User: The target is the HPr-rel-A system PqqD family peptide chaperone from Burkholderiales.

Target sequence: MRWRSAPDDEFLWAEWDREFVVFHRPSGQTHFVNAASAALLREILLEPMDALDASRALAAQSPDATDPDADFARYVFGLLVRFEELGLVVRVSP

Starting minibinder: SLKETIKALRIVFKYALANFKNEKDKKELKKIIEEVFEEAEKEGFSKKELLEELQKGIDKFKKETGVTNIALNTI

The predicted pose of the binder on its target:
């Protein structure tokens, strides 16, 4: 399974003090998100990725840059499923 | 800070409200949101308290009007 962020023009972002809020125009929903979610939506998922690759890309933004374990990949998978339910990402066929 | 959080939310909700076609619903939702912001600044709400009160106001608005294309979530 691979996901990609919804088109950029569907989002309006506001950012302050390492906090993020996004308005998603098609759904009319506003989301407070943490830095990990913001990085996934704004940067990492601009190209289609599965949960493992996305978790690796997210971990690589950390100073420690270590490979994510299975628990971290599962956490990112949960985020991707949740984003898809909210319309923030779309599933992409190979 | 609370002031910066409210500023950001005002910007985002300005765009959310612009999507409303029903002027009565738009005006009512705007009133609810602004009353929460005013109380938050007066009382010195935490971020958690601000989001909880916004959620309550939006939920009540949705229940009373049947509008479904507005929500505030925390991820």
């Amino acid at each position: 399974m691979r996901w990609r962020s919804a088109p950029d023009d569907e989002f309006l972002w506001a950012e302050w003090d390492r906090e993020f809020v996004v308005f998603h125009r098609p759904s009319g929903q506003t989301h407070f998100v943490n830095a990990a979610s913001a990085a996934l939506l704004r940067e990492i998922l601009l190209e289609p990725m599965d949960a493992l690759d996305a978790s690796r890309a997210l971990a690589a933004q950390s100073p420690d840059a270590t490979d994510p374990d299975a628990d971290f990949a599962r956490y990112v998978f949960g985020l991707l499923v949740r984003f898809e339910e909210l319309g923030l990402v779309v599933r992409v066929s190979p | 800070s609370l002031k910066e959080t409210i500023k950001a939310l005002r910007i985002v909700f300005k765009y959310a409200l612009a999507n409303f076609k029903n002027e009565k619903d738009k005006k009512e939702l705007k009133k609810i949101i602004e009353e929460v912001f005013e109380e938050a600044e007066k009382e010195g709400f935490s971020k958690k308290e601000l989001l909880e009160e916004l959620q309550k106001g939006i939920d009540k608005f949705k229940k009373e009007t049947g509008v479904t294309n507005i929500a505030l979530n925390t991820i």

Model: Every structure and binding outcome here comes from computation rather than experiment.

User: I'm thinking about p.Ala8Leu/p.Leu72His for the binder. Worth it?

Model: Probably not; predicted binding falls sharply. In the parent, helical Ala8 lies against target Trp16, and strand residue Leu72 against target Thr30 and Phe32. The variant has no reliable placement, so crowding at 8 and polarity at 72 are only possible causes.

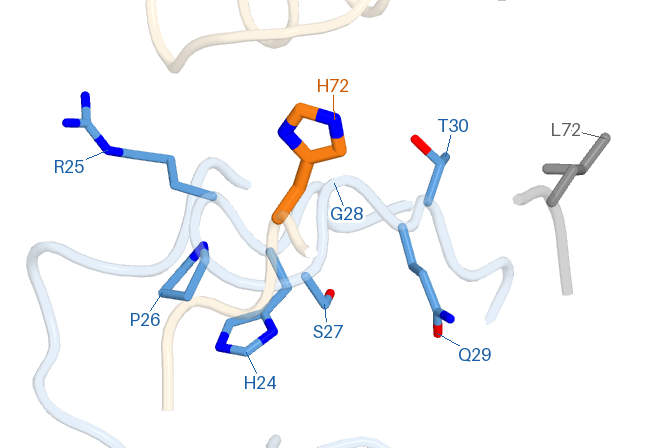
p.Leu72His overlaid on the parent's pose near target Gln29 and Thr30, with the old side chain gray, the new orange and the target blue. Dashes in these pictures mark polar contacts in a single prediction; the text goes by what most predictions agree on, which may be fewer bonds.

User: Does p.Lys47Phe/p.Ile75Arg raise, lower or preserve binding?

Model: It lowers predicted binding greatly, leaving the pose uncertain. Phenylalanine cannot keep binder Lys47's salt bridge to target Glu19. Arginine puts charge where terminal Ile75 meets target His31, Val33, Phe83 and Leu86, a largely hydrophobic patch.

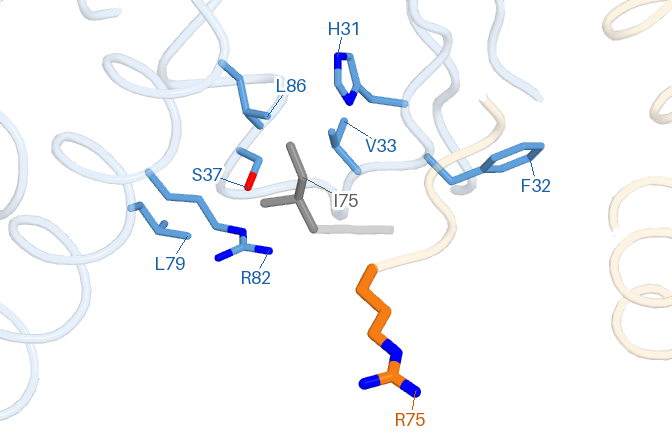
p.Ile75Arg near target His31, Val33 and Leu86.

User: Is p.Tyr15Trp/p.Asn69Lys an improvement or a regression?

Model: A predicted improvement, and the new parent. Binder Trp15's larger ring keeps tyrosine's contacts with target Leu12 and Phe23 and adds Trp13. In the binder's loop, Asn69 only grazes the target, whereas Lys69 hydrogen-bonds to target Pro26's backbone and rests on Ser27. Either edit could contribute.

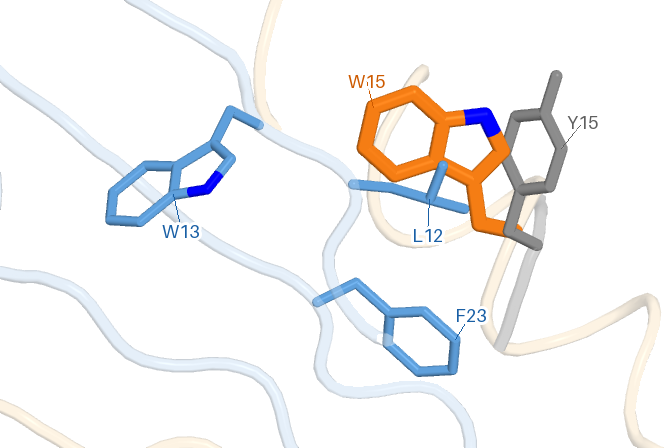
p.Tyr15Trp with target Leu12, Trp13 and Phe23.

User: Is p.Val12Ala/p.Leu72Glu predicted to strengthen or weaken binding?

Model: To weaken it severely, with no dependable pose. Binder Val12 covers target Val21, Phe23 and Thr30, and Leu72 also touches Thr30. Shrinking one and charging the other plausibly undermines this hydrophobic packing.

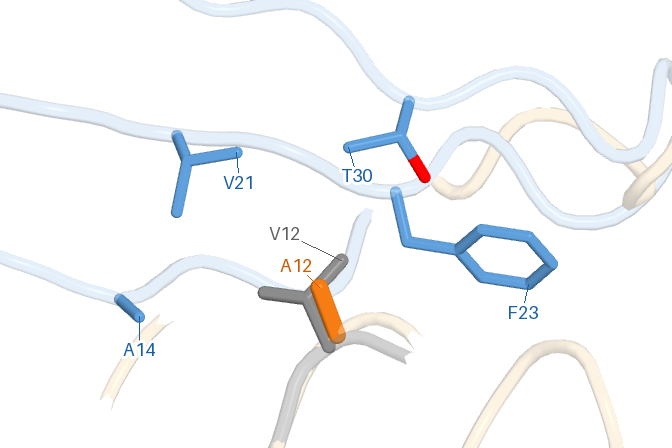
p.Val12Ala overlaid on the parent's pose near target Val21, Phe23 and Thr30.

User: Is binding better after p.Trp15Phe/p.Leu72Tyr?

Model: No, it is predicted to be far worse, and the placement is uncertain. Phenylalanine offers less surface than binder Trp15 to target Leu12, Trp13 and Phe23, while tyrosine may be too bulky beside target Thr30.

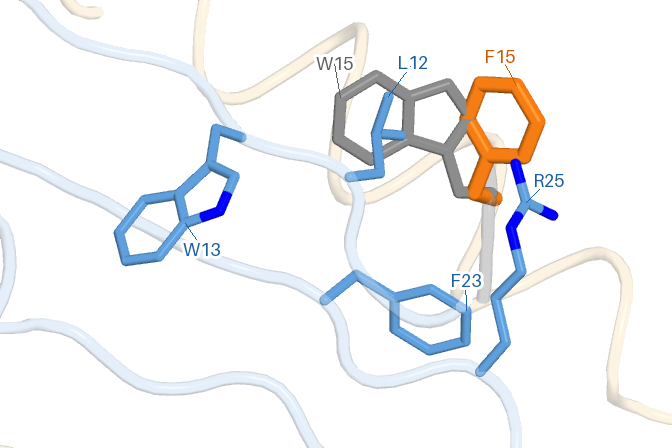
p.Trp15Phe near target Leu12, Trp13 and Phe23.

User: Would you call p.Thr5Glu/p.Lys69Glu beneficial, detrimental or neutral?

Model: Strongly detrimental, by prediction. Binder Glu5 still touches target Trp16 but loses threonine's hydrogen bond to it and the contact with Phe32. Glu69 cannot donate lysine's hydrogen bond to target Pro26 and merely brushes Gly28.

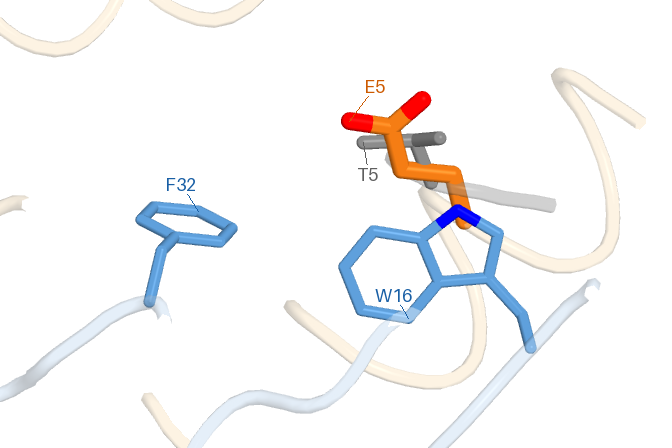
p.Thr5Glu with target Trp16 and Phe32.

User: Is p.Glu4Thr/p.Asn19Glu worth making?

Model: Probably, yes. A gain is predicted, and this becomes the parent. Binder Glu19 keeps asparagine's contact with target Phe23 and adds a salt bridge to Arg25. Thr4 stays against target Trp16 while removing a negative charge that starts out near target Asp17. Both plausibly improve the charge match.

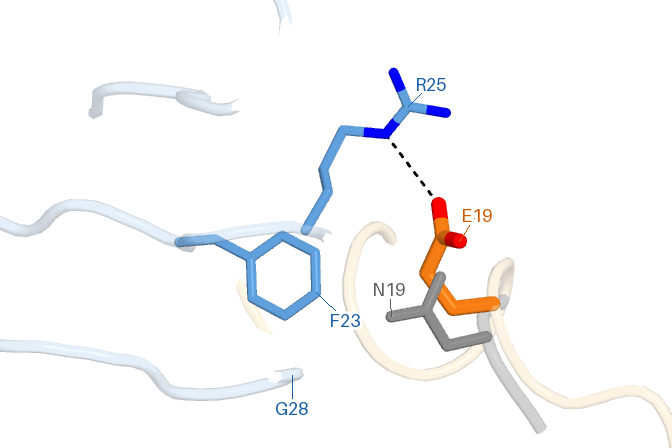
p.Asn19Glu with target Phe23 and Arg25.

User: Does p.Thr74Asn/p.Ile75Tyr raise, lower or preserve binding?

Model: It lowers predicted binding. Binder Asn74 touches target Phe32 more than threonine does, and Tyr75 keeps the backbone hydrogen bond to it. However, tyrosine trades isoleucine's contacts with target Val33 and Phe83 for Arg82, suggesting a poorer fit in the hydrophobic patch.

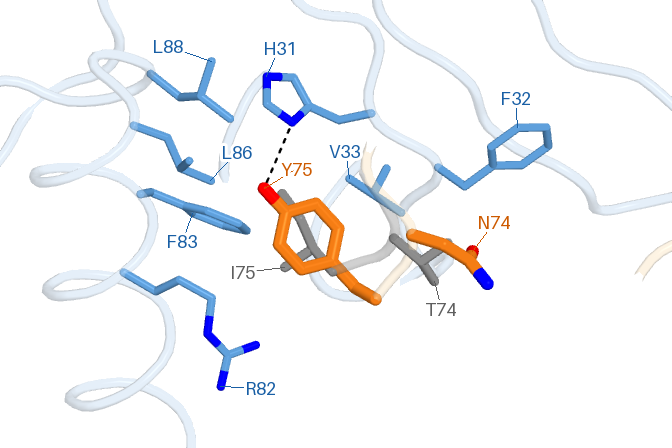
p.Thr74Asn/p.Ile75Tyr near target Phe32, Val33, Arg82 and Phe83.

User: Is p.Trp15Leu/p.Lys69Asn an improvement or a regression?

Model: A large predicted regression, without a trustworthy pose. Leucine probably cannot span target Leu12, Trp13, Ala14 and Phe23 as binder Trp15 does, and asparagine at 69 is likely too short to reach target Pro26.

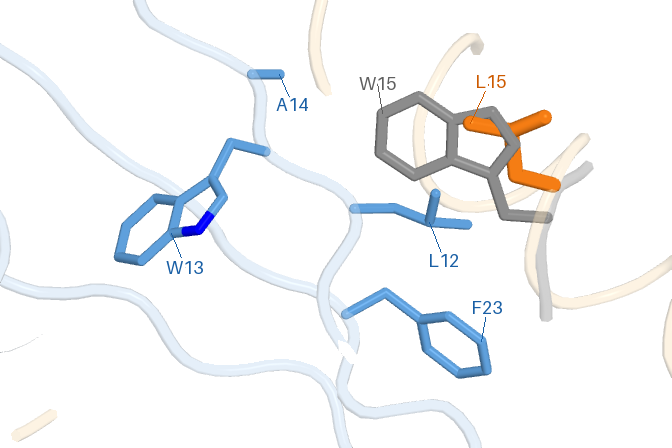
p.Trp15Leu near target Leu12, Trp13, Ala14 and Phe23.

User: Should p.Ala16Met/p.Ala71Asn strengthen or weaken binding?

Model: It is predicted to weaken it greatly. Binder Met16 touches target Phe23, as alanine does. Asn71 keeps the strand's backbone pairing with target Thr30 but loses alanine's packing against Gln29. Binder Lys69's hydrogen bond and Lys47's contact with target Phe32 also go, so the larger side chains may shift the fit.

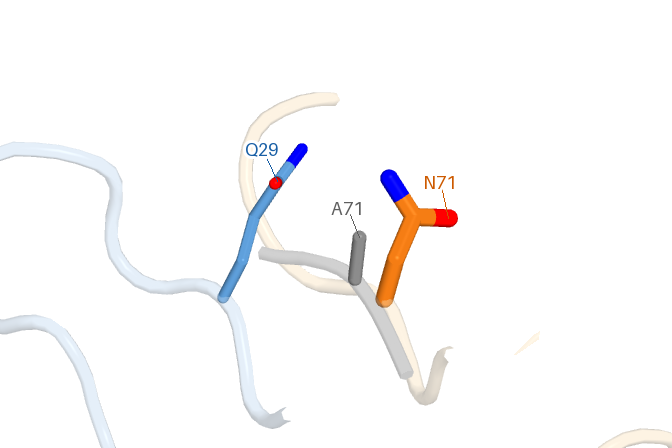
p.Ala71Asn beside target Gln29.

User: Is binding better after p.Glu19Arg/p.Leu51Glu?

Model: No, the prediction is much worse. Binder Arg19 gains a hydrogen bond to target Arg25's backbone, but replaces the salt bridge with neighboring like charges. In the third helix, Glu51 still meets target Phe32, setting a charge against a ring that leucine probably suits better.

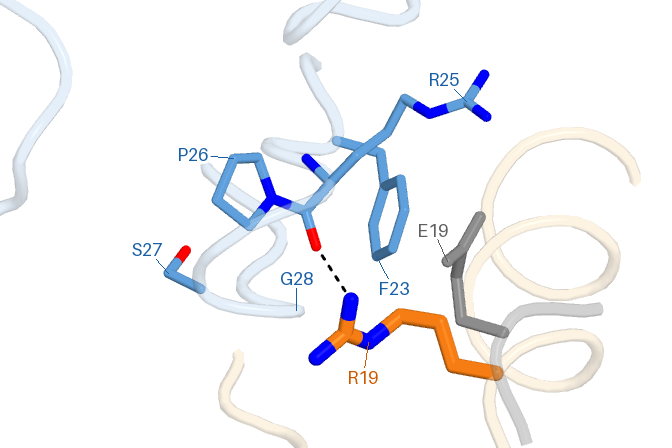
p.Glu19Arg with target Phe23, Arg25 and Gly28.

User: Which label fits p.Ala8Lys/p.Leu9Tyr: beneficial, detrimental or neutral?

Model: Predicted to be highly detrimental, with no convincing pose. Binder Ala8 and Leu9 sit against target Trp16 and Phe32, respectively. Larger residues may push the first helix away from these rings.

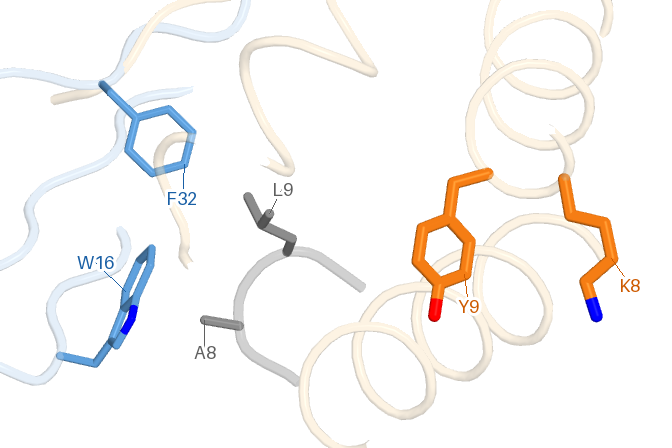
p.Ala8Lys/p.Leu9Tyr overlaid on the parent's pose near target Trp16 and Phe32.

User: I'm considering p.Lys47Arg/p.Ala71Leu. Worth it?

Model: Probably not; a steep drop is predicted. Binder Arg47 keeps the salt bridge to target Glu19 but leaves Phe32. Leu71, like Asn71, keeps the backbone pairing yet loses target Gln29, and binder Lys69 again loses its hydrogen bond. That recurrence suggests position 71 needs to stay small.

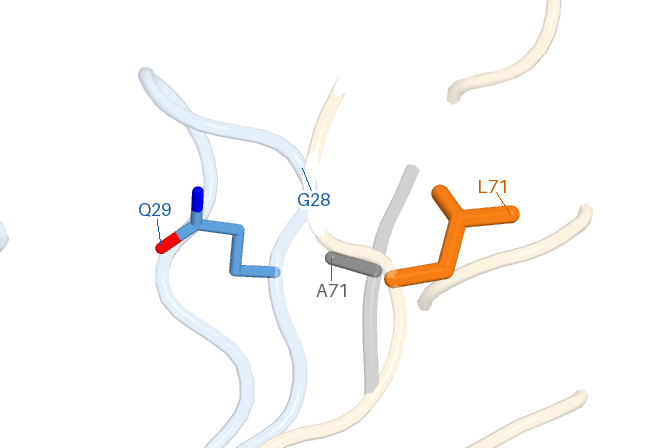
p.Ala71Leu near target Gly28 and Gln29.

User: Does p.Glu19Gln/p.Lys69Ser raise, lower or preserve binding?

Model: It lowers predicted binding. Neutral binder Gln19 swaps the salt bridge with target Arg25 for a hydrogen bond to its backbone. Short Ser69 loses the bond to target Pro26 and only skims Ser27 and Gly28. Both charge and reach may matter.

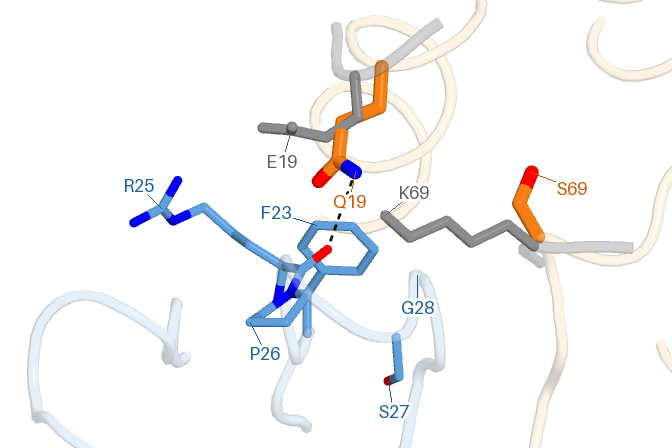
p.Glu19Gln/p.Lys69Ser near target Arg25, Pro26 and Ser27.

User: Is p.Thr4Ser/p.Leu72His an improvement or a regression?

Model: A major predicted regression, with the pose unresolved. Serine removes a methyl group beside target Trp16, and histidine replaces leucine against target Thr30 and Phe32. Every variant replacing binder Leu72 loses a reliable pose, which implicates that position, though each carries another edit.

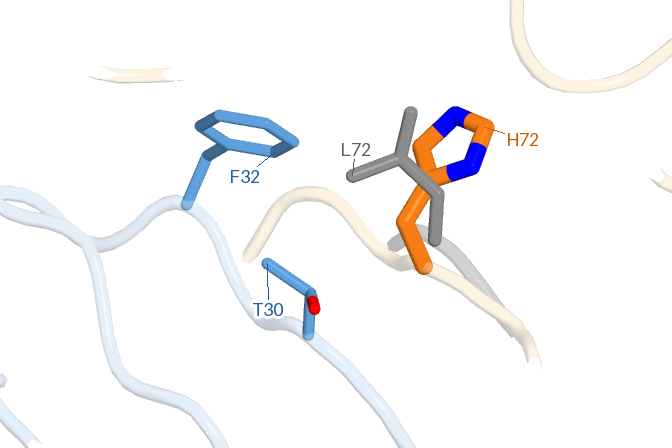
p.Leu72His near target Thr30 and Phe32.

User: Is p.Thr5Ile/p.Lys69Ile expected to strengthen or weaken binding?

Model: To weaken it drastically, and no clear pose emerges. Isoleucine's side chain can make neither binder Thr5's hydrogen bond to target Trp16 nor Lys69's to target Pro26, which may explain the loss.

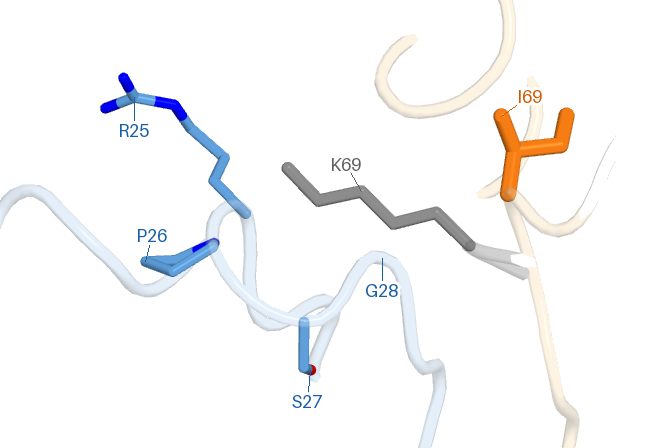
p.Lys69Ile near target Pro26 and Ser27.

User: Is binding better after p.Ala16Val/p.Thr74Val?

Model: Yes, predicted binding is far better, making this the parent. Binder Val16 rests on target Phe23, as alanine does. Val74, like threonine, only brushes target Phe32, and now Arg82 too, while binder Val12 loses target Thr30. Added hydrophobic surface may help, but the contacts don't explain so large a gain.

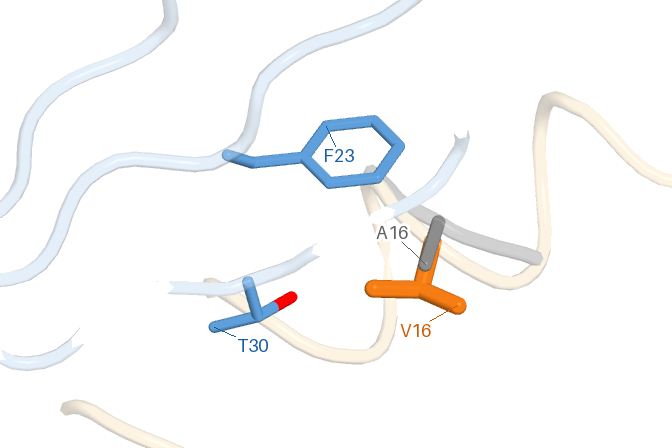
p.Ala16Val near target Phe23 and Thr30.

User: Which design is best overall?

Model: That one, carrying p.Glu4Thr/p.Tyr15Trp/p.Ala16Val/p.Asn19Glu/p.Asn69Lys/p.Thr74Val. It is predicted to bind far better than the start, with a confidently modelled interface.

Its sequence: SLKTTIKALRIVFKWVLAEFKNEKDKKELKKIIEEVFEEAEKEGFSKKELLEELQKGIDKFKKETGVTKIALNVI

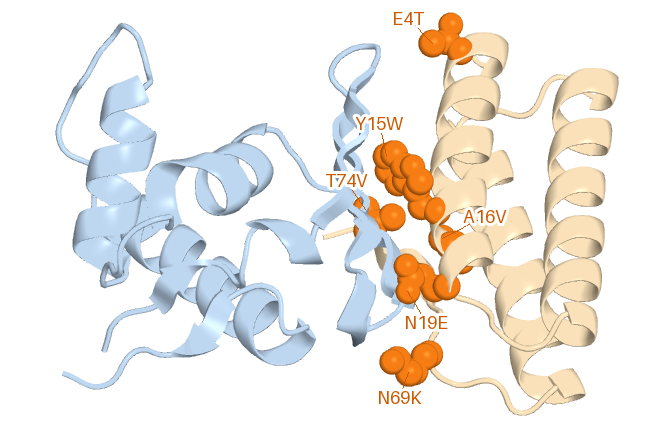
The final complex, with the target pale blue, the binder pale orange and side chains differing from the start as orange spheres.

User: What does this target want from a binder?

Model: The predictions favor a helix covering its exposed hydrophobic residues, plus a strand pairing with its backbone at Thr30 and Phe32. Edits come in pairs, so individual preferences are inferences.

On the binder's helix, they favor Thr4, hydrogen-bonding Thr5 and small Ala8 against target Trp16, and Leu9 against target Phe32. Binder Val12 covers target Val21, while broad Trp15 and compact Val16 cover the area around target Phe23.

Around the strand, they favor small Ala71, aliphatic Leu72 and Val74, and Ile75 in the target's hydrophobic patch. Binder Asn73, never varied, hydrogen-bonds to target Gln29 and His31.

Charges are favored where they have partners: binder Glu19 with target Arg25, binder Lys47 with target Glu19, and binder Lys69 with target Pro26's backbone.

They argue against bulk at binder positions 8 and 71, smaller residues at 12 and 15, charge at 51, 72 and 75, and giving up the polar interactions at 5, 19, 47 and 69.